Interviewer: The target is a DUF4258 domain-containing protein from Nitrososphaerota: MSSPKRYSIRLTRHARLRSQQRDISEKQIESIINSPIETVYDPREDNYKSYGLAIHPYTKNQAYLLIVHSKFNTAVWIISVMWTTKGILKRYGFSTI

The starting nanobody, numbered sequentially along its chain, is: DVQLVESGGGVVQPGGSLRLSCVASGYTFDDFIFGWYRQAPGKEREKVAHIYDEDITDYADSAKGRFTISRDESKNTVYLQMNSLRPEDTAAYYCRALRLESFKSYWGQGTLVTVSS

Folding the sequences together gives this model.
Amino acid sequence: MSSPKRYSIRLTRHARLRSQQRDISEKQIESIINSPIETVYDPREDNYKSYGLAIHPYTKNQAYLLIVHSKFNTAVWIISVMWTTKGILKRYGFSTI
Amino acid sequence: DVQLVESGGGVVQPGGSLRLSCVASGYTFDDFIFGWYRQAPGKEREKVAHIYDEDITDYADSAKGRFTISRDESKNTVYLQMNSLRPEDTAAYYCRALRLESFKSYWGQGTLVTVSS
Repeated sequence: MSSPKRYSIRLTRHARLRSQQRDISEKQIESIINSPIETVYDPREDNYKSYGLAIHPYTKNQAYLLIVHSKFNTAVWIISVMWTTKGILKRYGFSTI
Repeated sequence: DVQLVESGGGVVQPGGSLRLSCVASGYTFDDFIFGWYRQAPGKEREKVAHIYDEDITDYADSAKGRFTISRDESKNTVYLQMNSLRPEDTAAYYCRALRLESFKSYWGQGTLVTVSS
């Protein structure tokens, strides 16, 4: 039996700047980190990639949002955030896509 | 690309101190997160400490209170100050730089730390 882990979600300055530039809200980031469709781990780079669906602010359509993050102790550090495509997600090794 | 060169490893008695240095060349510090990792013989490489792009730090539980990661941007150097060393700290220590734009890591060749009486 495992205890629920509580992760603080922290954005690097880089991730904050990219989210502004790409019109991605912190609420969208938190929603996907807390309930991703799938997360993959890259052992070479020691980071995680999570994706989910969100409404794109300009197209008003549902689109894929990818979050690159790193975990250390009880913190999830958001490294980068971006709108993406099904093809790019497949190249990152996601299986549910 | 960035090149990382670690130094400062050696043999030390339990309770001793060492300072590891990692000189980074090729790019500015603002583009990277830095960390120290270690690998003991027969074990997987493990995280020791990270320093983030606003000089915020985090540590593995085994390192808290004994180790300090820091950086000196003017010298393009990341440090790991290791105090109160224990035999279980014996490992090859690797500097890691993670480029924020590409999420690609760069690794040094490592520096050996041996803690024995």

Designer: All structures and binding effects here are computed rather than measured, and may be mistaken.

Interviewer: Suppose someone swaps Asp58→Ser/Tyr59→Phe into the nanobody. Is that an upgrade?

Designer: No, a predicted downgrade. In CDR2, Asp58 rests against target Phe72 and hydrogen-bonds to target Asn73, which serine may be too short to reach. Tyr59 bonds to Asn73 through its backbone. The variant has no reliable bound structure, so its contacts are unknown.

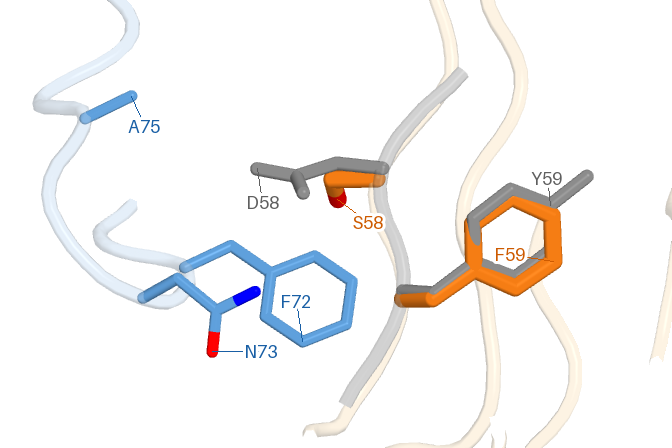
Asp58→Ser/Tyr59→Phe is overlaid on the earlier pose near target Phe72 and Asn73, with old side chains gray, new ones orange and target residues blue. In every panel, a dashed line is a polar contact in that particular model; the discussion ignores those that don't recur across predictions.

Interviewer: What's the verdict on Asp30→Gly/His50→Phe?

Designer: Unfavourable, with weaker predicted binding. Asp30 in CDR1 has no stable contact, while His50 in CDR2 lies against target Phe72. Phenylalanine keeps a ring but loses polarity; without a dependable pose, neither change can be singled out.

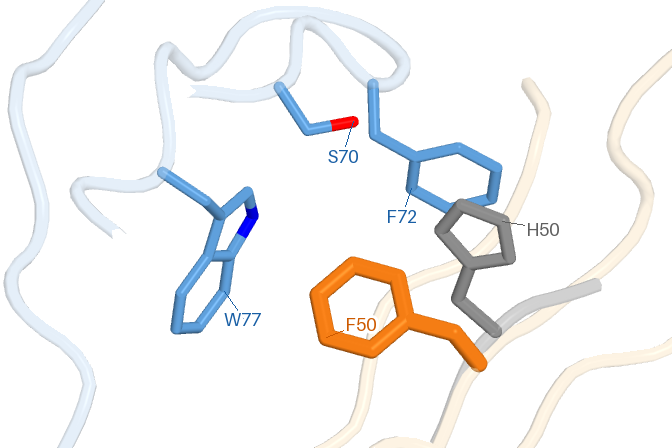
His50→Phe is shown with target Ser70, Phe72 and Trp77.

Interviewer: Does Asp30→Leu/Tyr59→Trp gain or lose affinity?

Designer: It loses predicted affinity, and its placement is uncertain. The only original contact from these positions is Tyr59's backbone bond to target Asn73, which tryptophan could also make, so the contacts don't explain this.

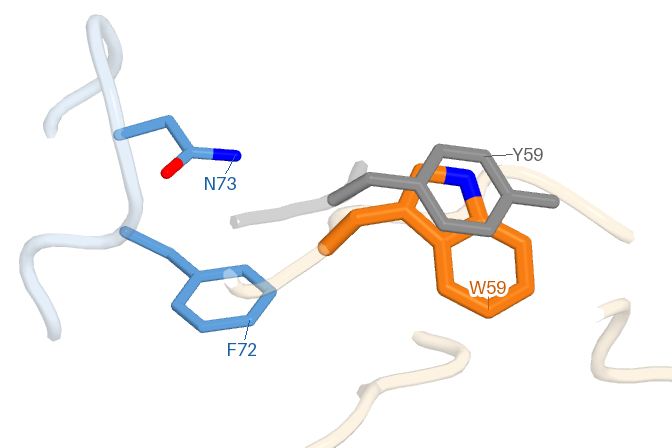
Tyr59→Trp appears beside target Phe72 and Asn73.

Interviewer: Is Tyr59→Asn/Glu101→Asp predicted to bind more strongly?

Designer: No, more weakly, with no settled pose. Glu101 in CDR3 touches target His14 and forms a salt bridge with Arg18 on the same helix. Aspartate keeps the charge but may lack the reach, though the other change could also matter.

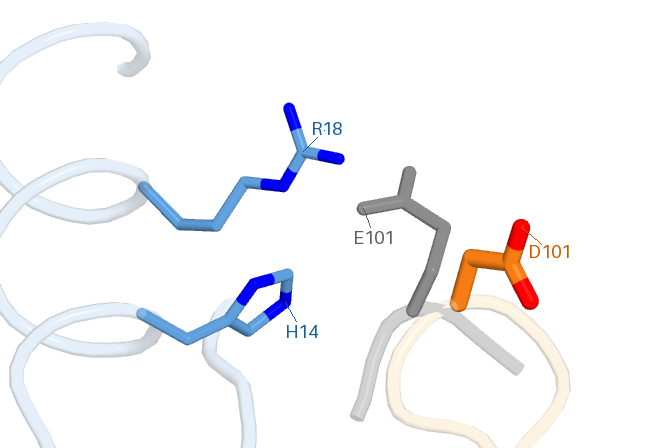
Glu101→Asp is shown with target His14 and Arg18.

Interviewer: Characterise the effect of Tyr52→Ser/Asp53→Leu.

Designer: Unfavourable: modelled binding suffers. In CDR2, Tyr52 packs against and hydrogen-bonds to target Trp77, while Asp53 touches target Thr12 and bonds to the backbone of neighbouring Arg13 and His14. The new contacts are unresolved, but serine lacks the ring and leucine's side chain cannot hydrogen-bond.

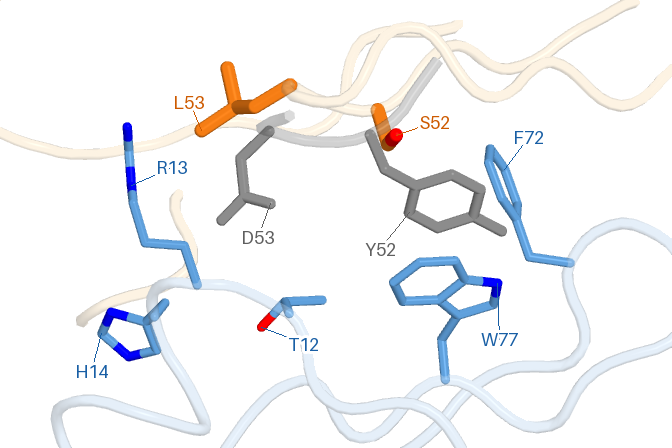
Tyr52→Ser/Asp53→Leu appears with target Thr12, Arg13, His14 and Trp77.

Interviewer: Would Asp58→Trp alone be an upgrade?

Designer: No, a computed downgrade, without a trustworthy pose. The bulky ring may fit poorly where aspartate meets target Phe72 and Asn73, and it removes a negative charge.

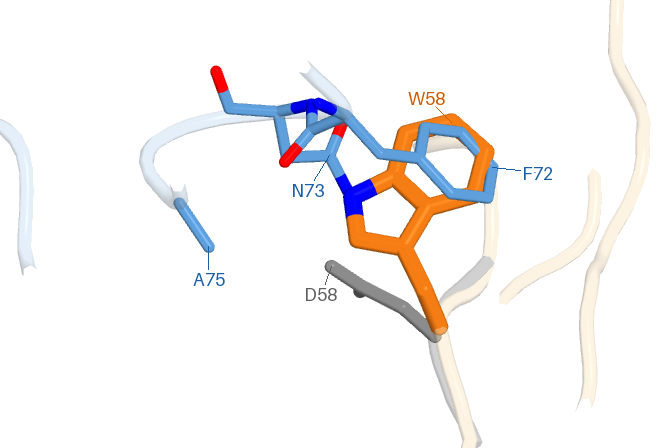
Asp58→Trp is overlaid on the earlier pose near target Phe72, Asn73 and Ala75.

Interviewer: What's the verdict on Asp53→Tyr/Ile56→Asn?

Designer: Unfavourable, with weaker binding expected and no clear placement. Tyrosine probably cannot reproduce Asp53's bonds to the target backbone, and polar asparagine may suit target Trp77 less than the hydrophobic Ile56 of CDR2 does.

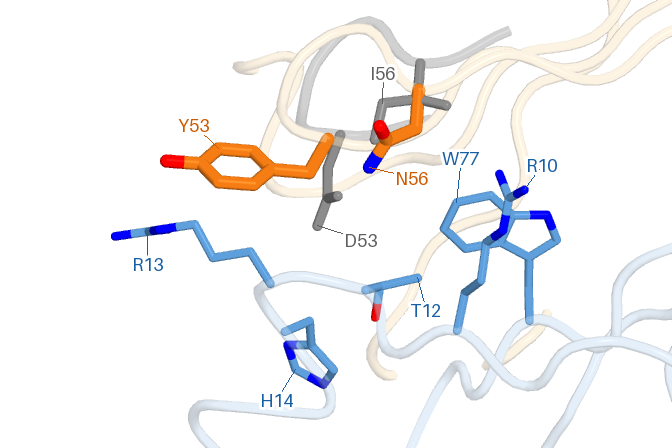
Asp53→Tyr/Ile56→Asn is shown with target Arg13, His14 and Trp77.

Interviewer: Does Tyr59→Phe/Ser105→Thr gain or lose affinity?

Designer: It is predicted to lose affinity. Ser105 in CDR3 bonds to target Glu45 through both backbone and side chain. Threonine's extra methyl might disturb that geometry, but the pose is uncertain and the change isn't isolated.

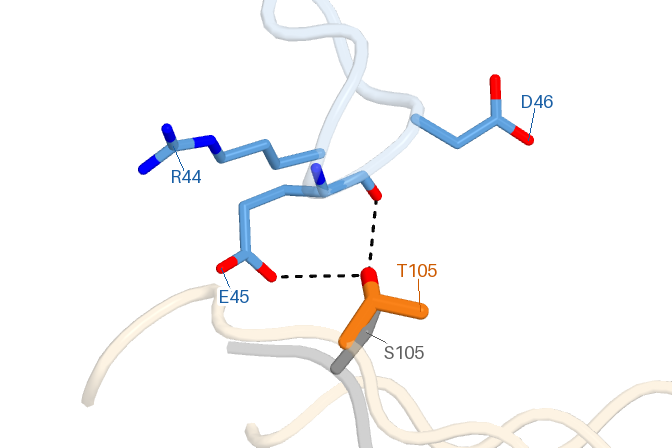
Ser105→Thr appears beside target Arg44, Glu45 and Asp46.

Interviewer: Is Tyr52→Lys/Arg96→Glu predicted to bind more strongly?

Designer: No, it appears weaker, with no reliable pose. Lysine removes the ring lying against target Trp77. Arg96 in CDR3 bonds to the backbone of target Glu45, and glutamate there might be repelled by that acidic stretch.

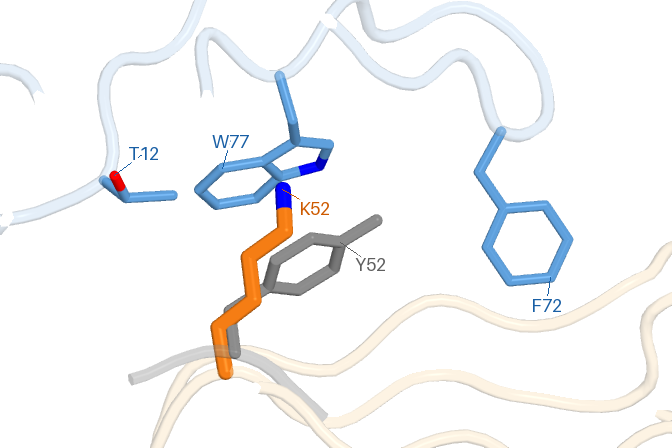
Tyr52→Lys is overlaid on the earlier pose near target Thr12, Phe72 and Trp77.

Interviewer: Characterise the effect of Leu100→His.

Designer: Unfavourable: predicted binding suffers. Leu100 in CDR3 nestles against target His14 and bonds to it through the backbone. Histidine's contacts are unresolved, but a flat, polar ring may pack less well here. The starting design remains the current lead.

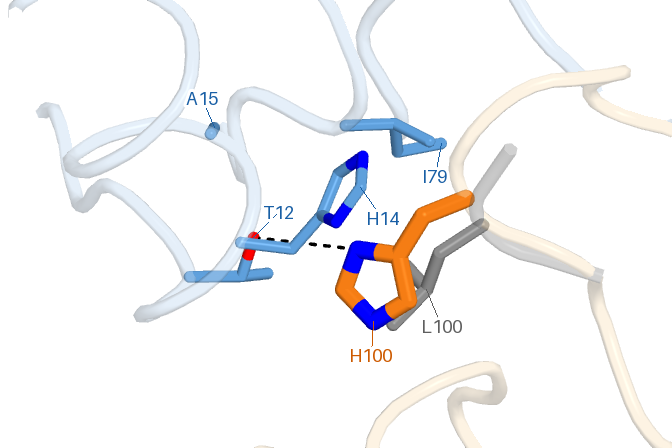
Leu100→His is shown with target Thr12, His14 and Ile79.

Interviewer: Suppose someone swaps in Asp53→Gly/Tyr59→Gly. Is that an upgrade?

Designer: No, a predicted downgrade, with no convincing placement. Glycine removes the carboxylate that holds the backbone of target Arg13 and His14, and two glycines may also loosen CDR2.

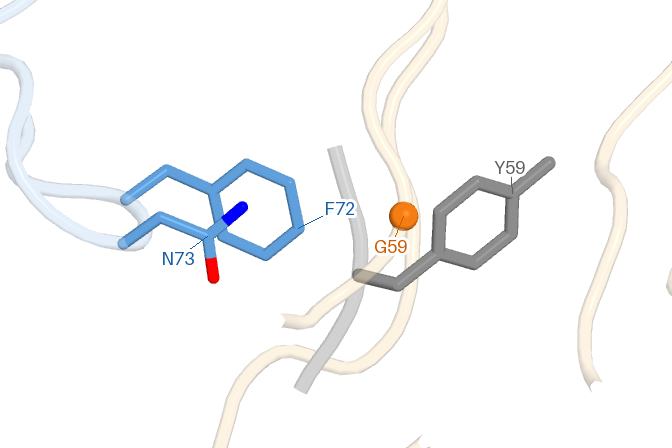
Tyr59→Gly appears beside target Phe72 and Asn73.

Interviewer: What's the verdict on Glu54→Asp?

Designer: Favourable: predicted binding improves greatly, making this the current lead. Glu54 in CDR2 leans on target Arg13, whereas aspartate only grazes it. However, the binder gains hydrogen bonds from Asp53's backbone to target Arg13 and from Glu101 to target His14. The shorter acid may let its neighbours settle against the helix while keeping a complementary charge.

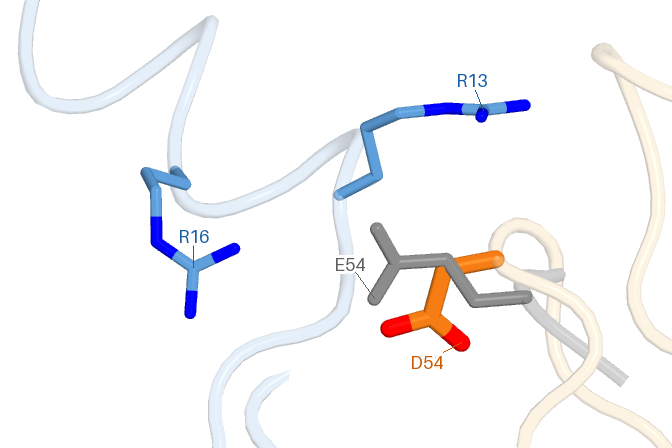
Glu54→Asp is shown with target Arg13 and Arg16.

Interviewer: Does Asp58→Glu/Arg96→Val gain or lose affinity relative to that lead?

Designer: It gains predicted affinity, and both changes carry forward. Glu58 gives up the bond to target Asn73 but keeps Phe72, forms a salt bridge with target Arg10, and touches and hydrogen-bonds to target Trp77, plausibly through its longer reach. Val96 loses arginine's bond to target Glu45.

Elsewhere, binder Tyr37 regains a bond to target Asp46, Leu98 meets target Ile79, and Phe103's backbone bonds to target Asn47. Either change could be responsible.

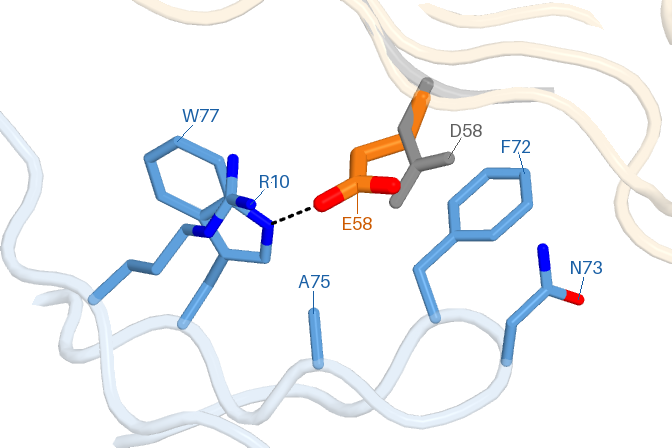
Asp58→Glu appears with target Arg10, Phe72, Asn73 and Trp77.

Interviewer: Is Asp54→Gln/Leu100→Gly predicted to bind more strongly?

Designer: No, far more weakly, and without a dependable pose. Glutamine removes the charge near target Arg13, while glycine removes the side chain that now touches target His14 and Ile79. Both losses may contribute.

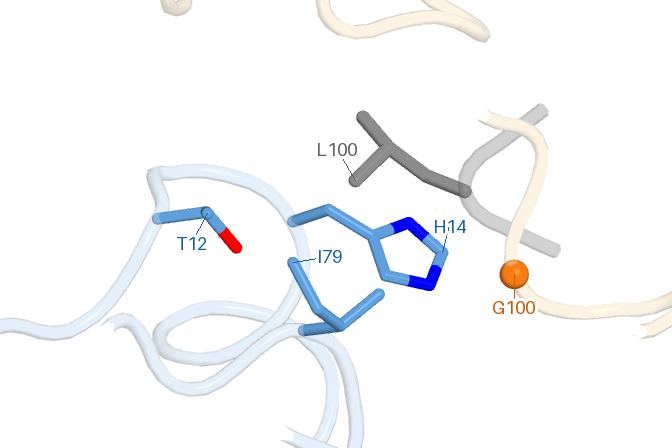
Leu100→Gly is overlaid on the earlier pose near target Thr12, His14 and Ile79.

Interviewer: Characterise the effect of Asp55→Gly/Tyr59→Ile.

Designer: Favourable: modelled binding improves, and this becomes the current lead. Position 55 in CDR2 has no lasting contact before or after, and Ile59 keeps the backbone bond to target Asn73. Framework Asp61 now packs against Asn73 and bonds to it through backbone and side chain, although Leu100 loses its packing with target Ile79, and Glu101 with target His14. The benefit may come from a loop adjustment, which cannot be assigned to either change.

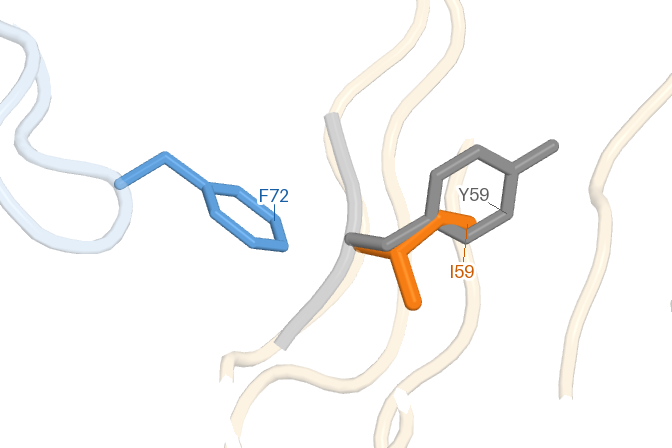
Tyr59→Ile is shown beside target Phe72.

Interviewer: Would Ile33→Val be an upgrade?

Designer: No, the prediction is more of a wash, so isoleucine stays. Ile33 in CDR1 only brushes target Thr12 and Ile79. Valine loses those touches, while binder Leu100 and Glu101 recover their packing, perhaps compensating.

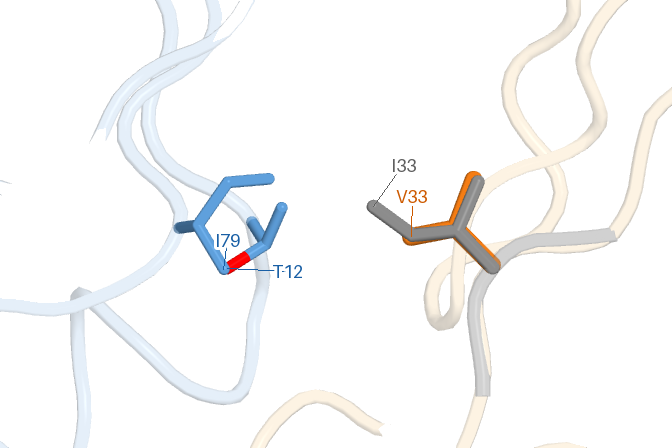
Ile33→Val appears with target Thr12 and Ile79.

Interviewer: Which design comes out best overall?

Designer: The one carrying Glu54→Asp/Asp55→Gly/Asp58→Glu/Tyr59→Ile/Arg96→Val, with a confidently modelled interface and far better predicted binding than the start: DVQLVESGGGVVQPGGSLRLSCVASGYTFDDFIFGWYRQAPGKEREKVAHIYDDGITEIADSAKGRFTISRDESKNTVYLQMNSLRPEDTAAYYCVALRLESFKSYWGQGTLVTVSS

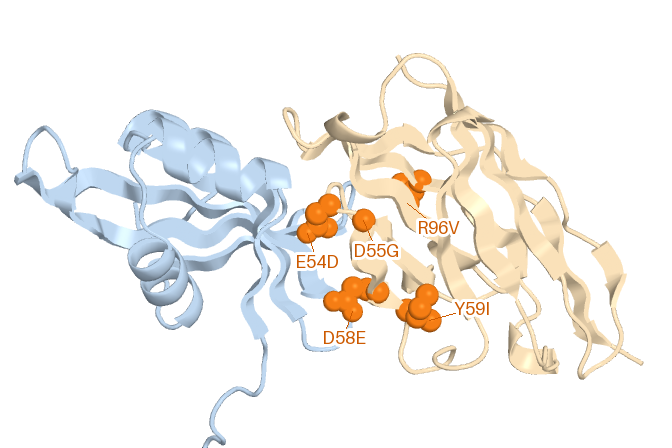
The final complex shows the target in pale blue, the binder in pale orange and the changed side chains as orange spheres.

Interviewer: What does this target want from a binder?

Designer: The predictions favour acids along its basic helix: binder Asp30 and a short Asp54 by target Arg13, Asp53 against the helix backbone, and Glu101 reaching target Arg18. Aliphatic Leu100 suits target His14.

The target's Phe72 and Trp77 favour packing partners, supplied by the binder's His50 and Tyr52 rings, hydrophobic Ile56 and long, acidic Glu58, whose bridge to target Arg10 is absent from the final model. Binder Leu98 and Phe103 cover target Ile79, with the ring extending to Val68, Ser80 and Met82.

Polar contacts complete the site: framework Tyr37 and Lys47 meet target Asp46, Ser105 meets target Glu45, and Asp61 and the backbone at 59 hold target Asn73.

The predictions disfavour tryptophan at binder position 58 and histidine at 100. Less directly, paired changes caution against removing the ring at 52 or the acid at 53, or shortening Glu101.